The target is the DUF1018 domain-containing protein from Helicobacter.

Target sequence: MRTQQSMLCAIHTHPKYKLIKEAQAWEAWLEVRYGVDSCRFLNEAELLEVLDILDSKAPDRDYIQRKGGISAAQRAKIEAIMKQRGFGYKAKRRFITRQIGAYKPLWALDKTEASKIITGLQKITGER

Starting minibinder: QTIIERLEMMIFLARVPISFNKYRLHRAEEEDPNGAEAQETRGILGILNPYLAFLEEQLAIEKAKQ

Structure prediction before any mutation:
């Protein structure tokens, strides 16, 4: 089993990583797949998957469904309330950051984080 | 070296600008879903996505020959 540091080294020396990085697309590559802009925020299973994708040992995809991640129902609820309230990018980012301590796009949230955001959104709609 | 390996590399290379533009579109839509940047990025993806689909179809055809 590889250590985190060993996997980070393997990723950052990988020829495909270098191609993506030279295209100035590495952060976007991570964001669309994992919702973070650096491998330092990935857990061990995610780091192994990145290596397997780069090595062509696992299929590529736009994002990973995480065990314990936001449910479809939670995501739909957050999207509906934010749309109803007219949240733009800045308001959405500020609100999420305030609720969970850092910005994450909705598809990168876990169930606990999504619940905190839903609760906060319900408070601003005046529900008691 | 093989046709399959070459198609896999072409698919990988096509997915780089697709990933960049998907992230760009995500950011642009949060600012203004009907803005010029969102519309431009959709246009770019409208070219790149069919190209990727063509490459993936060719890869599937080649794998079926094995």
């Amino acid at each position: 089993m590889r250590t985190q540091q060993s996997m980070l080294c393997a990723i950052h020396t990988h020829p495909k990583y270098k191609l993506i990085k030279e295209a100035q697309a590495w952060e976007a590559w991570l964001e669309v797949r994992y919702g973070v802009d650096s491998c330092r925020f990935l857990n061990e299973a995610e780091l192994l998957e990145v290596l397997d994708i780069l090595d062509s040992k696992a299929p590529d995809r736009d994002y990973i469904q995480r065990k314990g991640g936001i449910s479809a129902a939670q995501r739909a609820k957050i999207e509906a309330i934010m749309k109803q309230r007219g949240f733009g990018y800045k308001a959405k980012r500020r609100f999420i950051t305030r609720q969970i301590g850092a910005y994450k796009p909705l598809w990168a949230l876990d169930k606990t984080e999504a619940s905190k955001i839903i609760t906060g959104l319900q408070k601003i709609t005046g529900e008691r | 070296q093989t046709i399959i390996e070459r198609l896999e590399m072409m698919i990988f290379l096509a997915r780089v600008p697709i990933s960049f533009n998907k992230y760009r579109l995500h950011r642009a839509e949060e600012e203004d879903p009907n803005g010029a940047e969102a519309q431009e990025t959709r246009g770019i993806l409208g070219i790149l996505n069919p190209y990727l689909a063509f490459l993936e179809e060719q890869l599937a055809i080649e794998k079926a020959k094995q």

All structures and outcomes here, whether gains, losses or ties, are computed rather than measured.

## Trial 1: Three charged side chains

L13->K + Y23->E + E31->K gives a far poorer predicted binder, with no reliable pose on the target. In the starting design, the binder's Y23 rests against target A28, E31 and V32, while the other two positions only graze the target. A glutamate at 23 would put negative charge on a partly hydrophobic patch beside the target's own E31. That is a plausible cause, though the three changes cannot be separated.

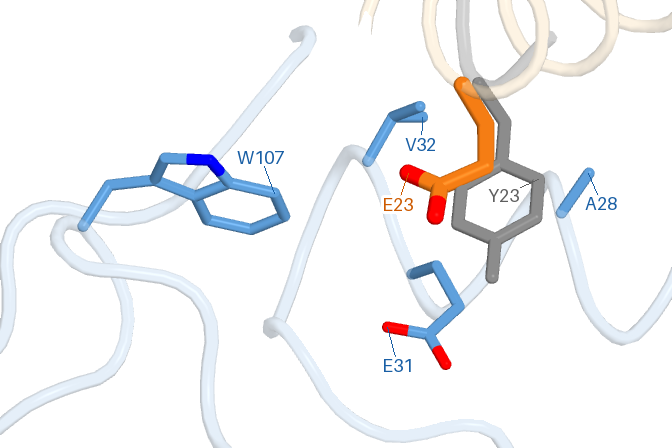
Y23->E, overlaid on the earlier pose near target A28, E31, V32 and W107, with the old side chain gray, the new one orange and target residues blue. The close-ups each come from a single predicted structure, whose polar contacts are dashed; the text follows the consensus of the predictions, so the two can differ.

## Trial 2: Two arginines

R15->K + R27->S is predicted to be very damaging, and the complex cannot be modelled with confidence. The binder's R15 forms a salt bridge with target D60, whereas its R27 has no steady partner. Lysine keeps the charge but lacks arginine's reach and its broad hydrogen-bonding group, so position 15 is the likelier suspect.

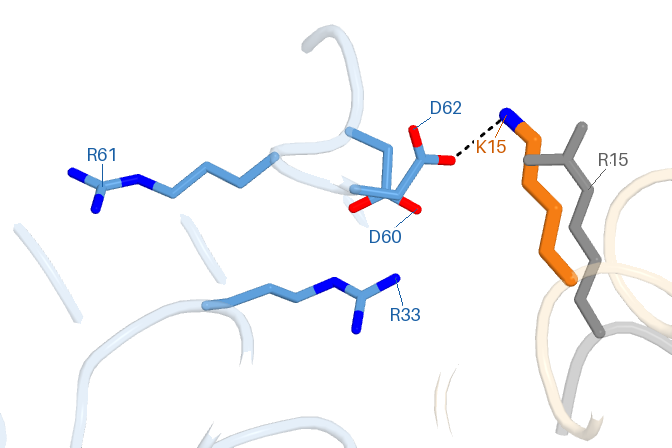
R15->K, with target R33, D60, R61 and D62.

## Trial 3: Removing a hydroxyl

Y23->F is predicted to be tolerated, ranking about level with the starting design. The ring still lies against target A28 and E31, although it no longer reaches V32. The tyrosine's hydroxyl appears to add little. With no gain, the starting sequence remains the working design.

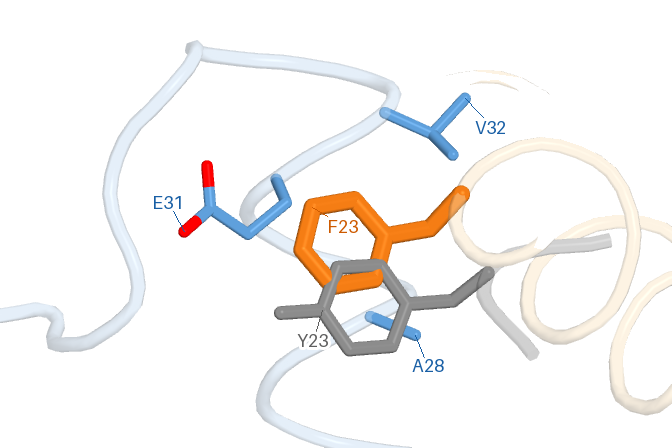
Y23->F, with target A28, E31 and V32.

## Trial 4: Along the first helix

With L13->N + R15->F + S19->H, the design ranks far worse. No dependable pose emerges, so only the old contacts offer clues. Phenylalanine cannot replace the salt bridge to target D60, and histidine may be too bulky where the binder's small S19 sits against target W29 and hydrogen-bonds to R33.

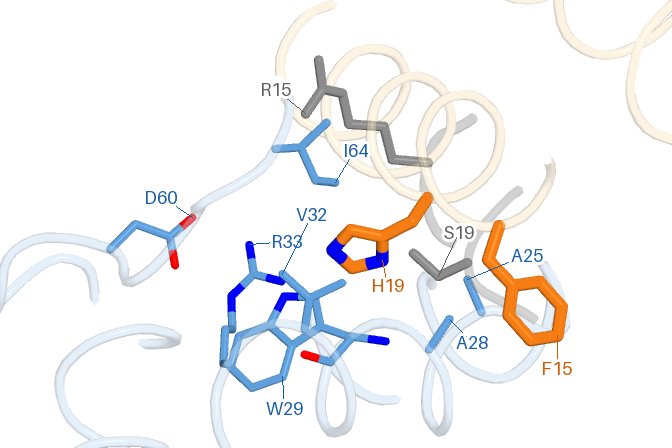
S19->H and R15->F, with target residues including W29, V32, R33 and D60.

## Trial 5: Replacing two aromatics

F20->K + Y23->M is predicted to strengthen binding, and the pair enters the working design. The binder's F20 only brushed the target, but K20 hydrogen-bonds to the backbone of target A23 and lies against A25. The flexible M23 keeps the tyrosine's contacts with target A28, E31 and V32 and also reaches W107.

Either change could be responsible. The gain comes even though the binder's S19 loses touch with target W29 and its R15 moves close to the like-charged target R33.

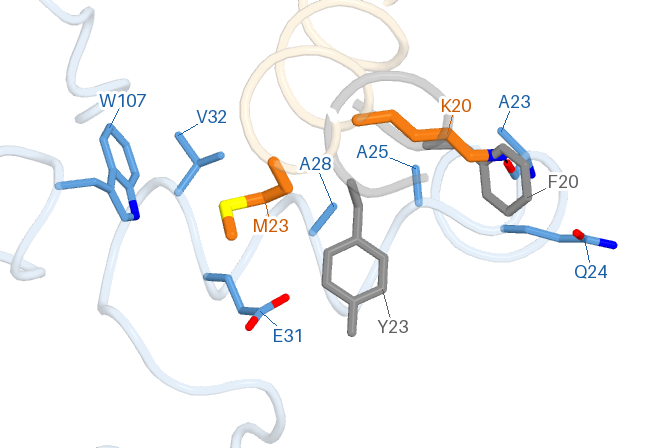
Y23->M and F20->K, with target residues including A23, A25, A28, V32 and W107.

## Trial 6: Glutamate to isoleucine

E30->I makes a better predicted binder and is carried forward. The binder's E30 sat near target E79, where the negative charges would repel. Isoleucine removes that conflict and settles against target A76 and E79, so it probably helps through both charge and packing.

Elsewhere, the binder's K22 picks up target W107 and a hydrogen bond to the backbone of Y63, and its R15 no longer sits close to target R33.

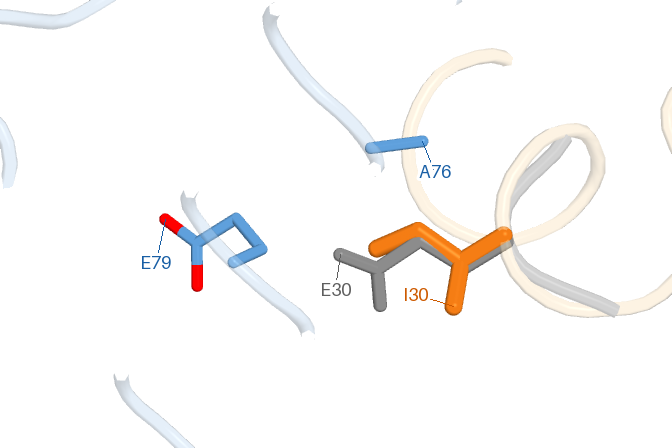
E30->I, with the old binder overlaid on the new pose beside target A76 and E79.

## Trial 7: Charges on both helices

M23->K + I30->E + A60->E is expected to be a much weaker binder than the working design, and it has no trustworthy pose. It restores the glutamate that faced target E79 and puts a charge where methionine covered target A28, V32 and W107. Both are plausible liabilities. The binder's A60, on the second helix, had no steady target contact to lose.

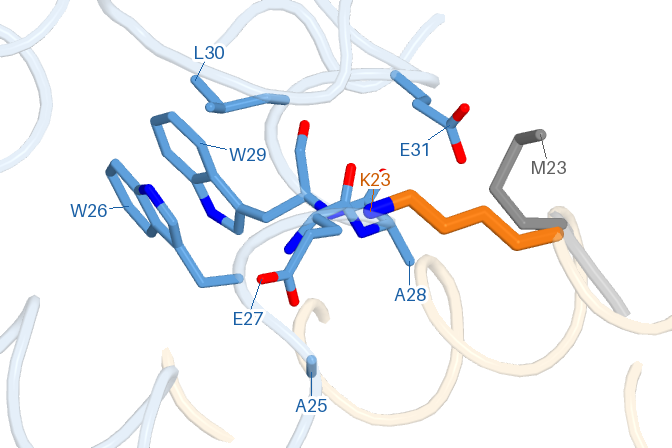
M23->K, overlaid on the earlier pose beside target residues A25 through E31.

## Trial 8: An acid at position 23

On its own, M23->E is predicted to weaken binding sharply. Glutamate still touches target A28 and E31 but gives up V32 and W107, and the binder's F12 slips off target L19. The likely problem is a carboxylate on a partly nonpolar surface next to target E31. This supports the suspicion raised in trial 1.

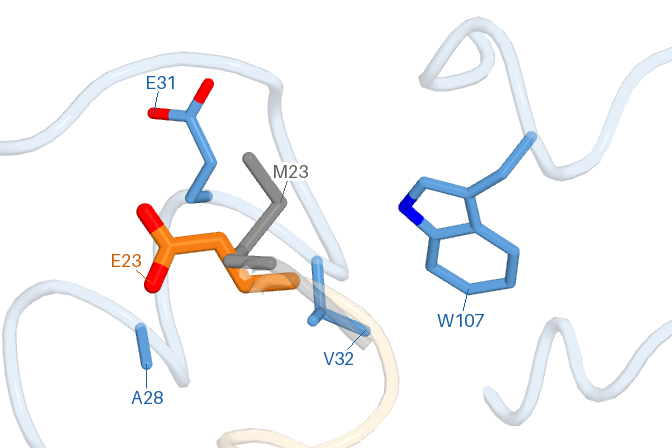
M23->E, with target A28, E31, V32 and W107.

## Trial 9: Lysine to arginine

K22->R ranks about the same as the working design and is not kept. Like the lysine, arginine lies on target V32 and hydrogen-bonds to the backbone of D62 and Y63. It trades contact with target W107 for packing against Y63, apparently an even exchange.

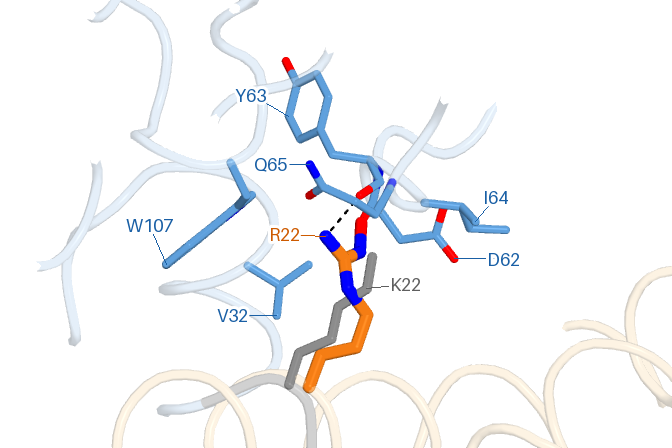
K22->R, with target residues including V32, D62, Y63 and W107.

## Trial 10: Moving hydrophobic bulk

The combination M9->W + F12->D + S19->L is predicted to be highly damaging. The binder's F12 had nestled against target K16, L19 and I20, and aspartate replaces that packing with a salt bridge to K16. The new tryptophan reaches target L19, while the new leucine meets target A28, W29 and V32 at the cost of serine's hydrogen bond to R33.

The binder's R15 also lets go of target D60, and its K20 leaves target A25. The new contacts evidently do not make up for the old ones.

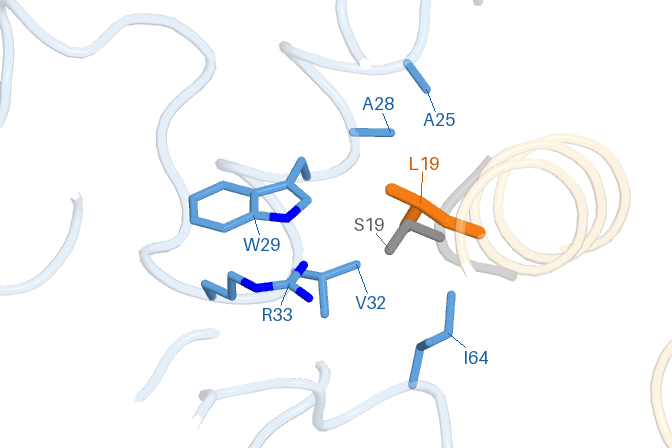
S19->L, with target residues including A28, W29, V32 and R33.

## Trial 11: Phenylalanine to leucine

F12->L yields a much poorer predicted binder. Leucine holds on to target K16 and I20 but not L19, which the binder's M9 touches instead. The binder's K22 also loses target W107. Since this is a single change, being hydrophobic is evidently not enough at position 12. The patch seems to need the size and flat shape of the phenyl ring.

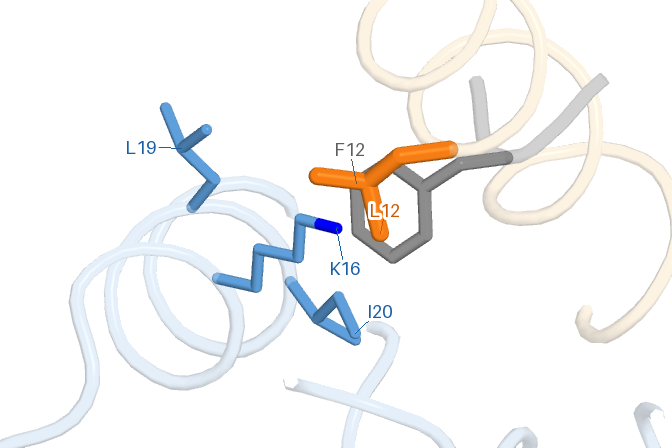
F12->L, with target K16, L19 and I20.

## Trial 12: Lysine to isoleucine

K22->I has little predicted effect on binding, so the lysine stays. Isoleucine sits against target V32 and Y63, without the backbone hydrogen bonds or the W107 contact. Meanwhile, the binder's H26 gains a hydrogen bond to target E79, and its V16 loses target I20. Lysine, arginine and isoleucine all touch target V32, which suggests that nonpolar packing matters more here than charge.

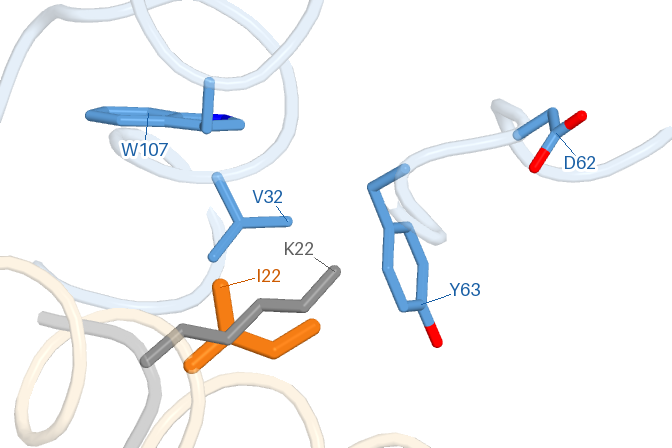
K22->I, with target V32, D62, Y63 and W107.

## Trial 13: Adding a hydroxyl

F12->Y ranks far worse, and no convincing pose is found. The only addition is a hydroxyl on the ring that lay against target K16, L19 and I20. There may be no room for it, or it may be buried without a partner, but with no pose the contacts cannot say. The same hydroxyl that hardly mattered at position 23 matters greatly here.

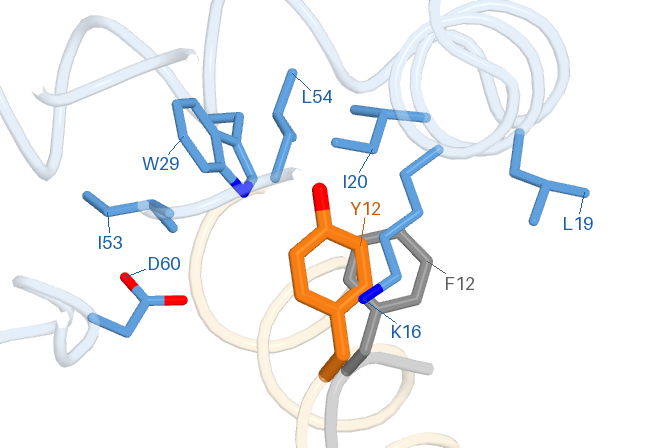
F12->Y, overlaid on the earlier pose among target residues including K16, L19, I20 and W29.

## Trial 14: Removing three charges

A much weaker binder is expected from R15->W + K20->Q + E29->A, which cannot be placed confidently on the target. In the working design, the binder's R15 forms salt bridges with target D60 and D62, its K20 hydrogen-bonds to the backbone of target A23, and its E29 pairs with target R75. The changes put all of these at risk at once, so none can be singled out.

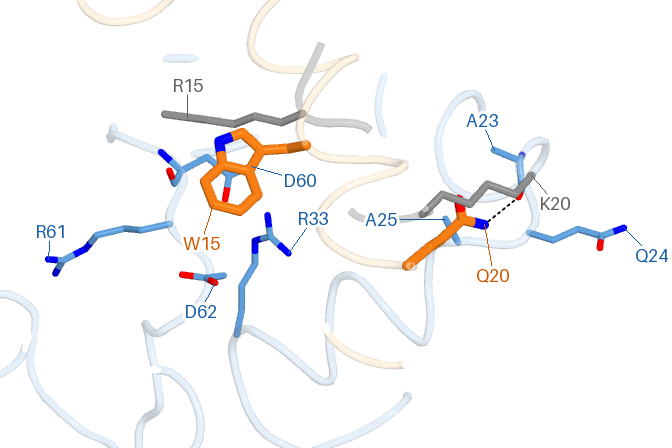
R15->W and K20->Q, with target residues including A23, A25, D60 and D62.

## Trial 15: Positions 12 and 29

F12->T + E29->R is predicted to weaken binding greatly, again leaving no reliable pose. Threonine is small and polar, a poor substitute for the ring on target L19 and I20. Arginine at 29 would turn a salt bridge with target R75 into a meeting of like charges. Given the single changes at position 12, losing the phenylalanine may be enough to explain the result.

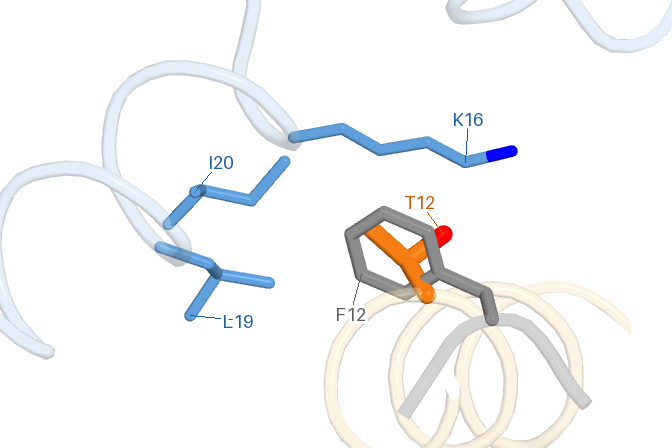
F12->T, with target K16, L19 and I20.

## Trial 16: Two prolines and a glutamine

F12->P + K22->Q + L52->P ranks far below the working design and lacks a credible pose. Proline cannot donate a backbone hydrogen bond, and here one lands in each binder helix, so the fold itself may suffer. The ring at position 12 is lost too. Glutamine is the least likely culprit, since position 22 has accepted quite different side chains.

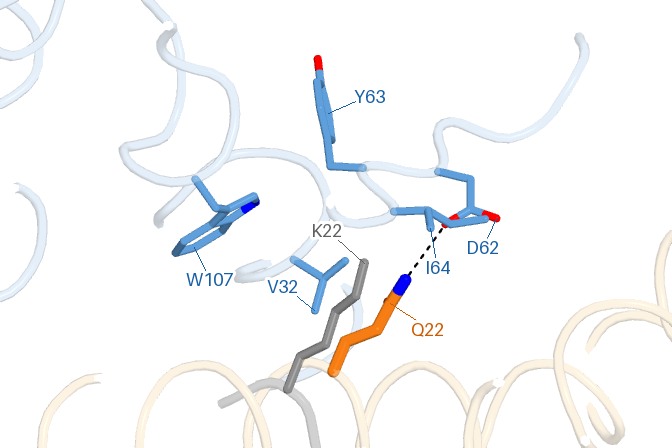
K22->Q, with target residues including V32, D62, Y63 and W107.

## Trial 17: Histidine and two second-helix changes

M23->H + Q39->K + F54->Y is a poorer predicted binder, though the drop is more moderate. Binder positions 39 and 54 make no steady target contact before or after, which points toward position 23. The more polar histidine keeps target A28 and E31 but misses V32 and W107. The binder's K22 loses V32 and W107 as well, and its V16 leaves target I20, while its S19 regains target W29.

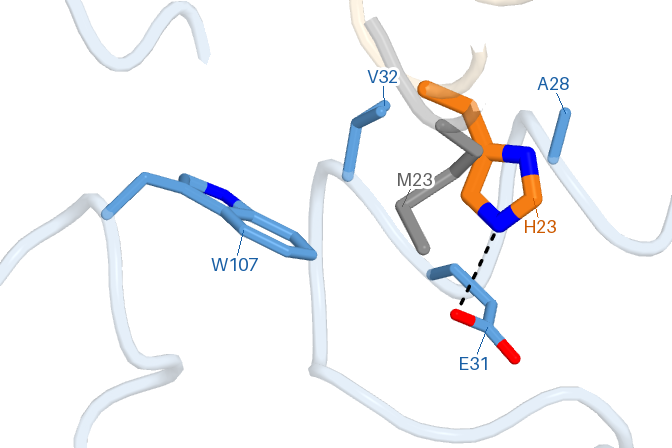
M23->H, with target A28, E31, V32 and W107.

## Trial 18: Three substitutions revisited

Together, F12->L + R15->W + K22->R are predicted to be very damaging. Leucine again misses target L19. Tryptophan leans on target R33 and hydrogen-bonds to D60, but the salt bridges to D60 and D62 are gone. Arginine at 22 rests on target V32 and Y63 without backbone hydrogen bonds.

New packing by the binder's M9, V16 and S19 does not rescue the design. F12->L was already very costly alone, so the tryptophan's share is unclear.

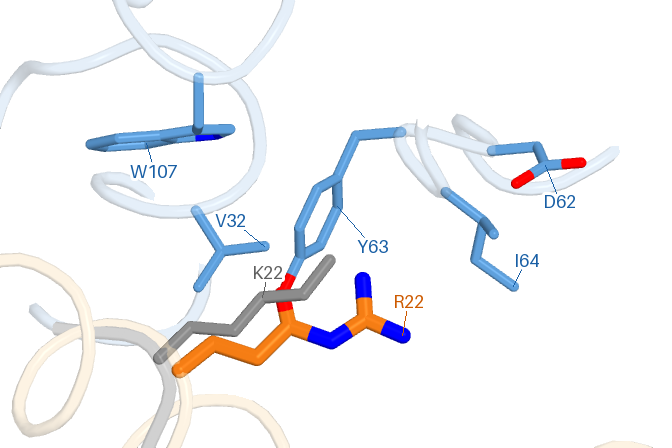
K22->R, with target residues including V32, D62, Y63 and W107.

## Trial 19: Valine, lysine and tyrosine

M23->V + R27->K + E29->Y is predicted to be advantageous and becomes the working design. Valine keeps target A28, E31 and W107, giving up V32. The binder's R27 only grazed target E31, and the lysine has no steady contact.

Tyrosine at 29 exchanges the salt bridge with target R75 for packing across A72, A73 and A76, whose small side chains leave a surface suited to a flat ring. This is an appealing explanation for the gain, but no variant tests it alone.

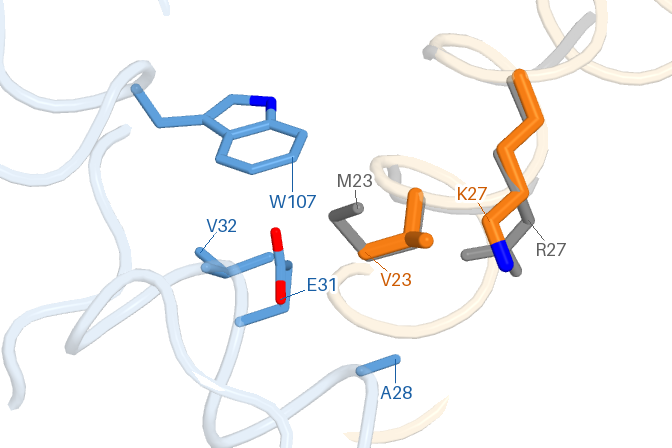
M23->V and R27->K, with target A28, E31, V32 and W107.

## The resulting design

The design from trial 19 is the best overall. It carries F20->K + Y23->V + R27->K + E29->Y + E30->I, ranks far better than the start, and has a confidently predicted interface.

Final sequence: QTIIERLEMMIFLARVPISKNKVRLHKAYIEDPNGAEAQETRGILGILNPYLAFLEEQLAIEKAKQ

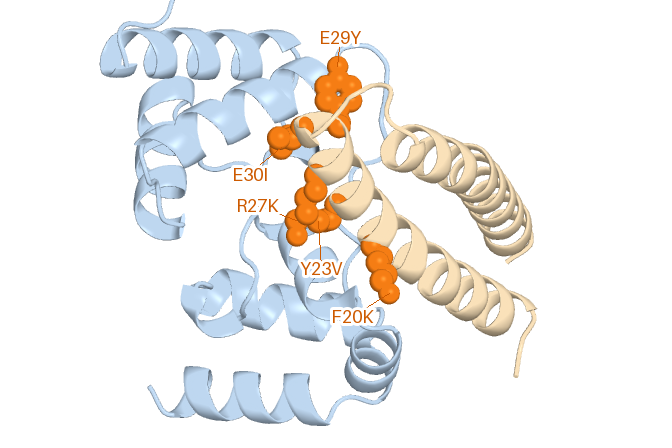
The whole final complex, with the target pale blue, the binder pale orange and the side chains that differ from the start as orange spheres.

## What this target wants

The predictions favor an interface carried almost entirely by the binder's first helix. Position 12 wants phenylalanine against target K16, L19 and I20, with even leucine and tyrosine faring much worse. Position 23 favors a nonpolar side chain, aromatic or aliphatic, over target A28 and E31, and the best designs also reach W107 from there. Position 30 prefers isoleucine to glutamate beside target A76 and E79. Next to it, tyrosine at 29 covers the target's alanine patch, and H26 meets target R75, E79 and W107.

The favored polar contacts are arginine at 15 for target D60 and D62, serine at 19 for target R33, and lysine at 20 for the backbone of target A23, though these positions were only changed in combinations. Position 22 is more forgiving, accepting lysine, arginine or isoleucine against target V32.

The predictions argue against replacing F12, putting charge at position 23 or setting an acid opposite target E79. More tentatively, they disfavor removing R15, enlarging S19 and placing prolines in the helices.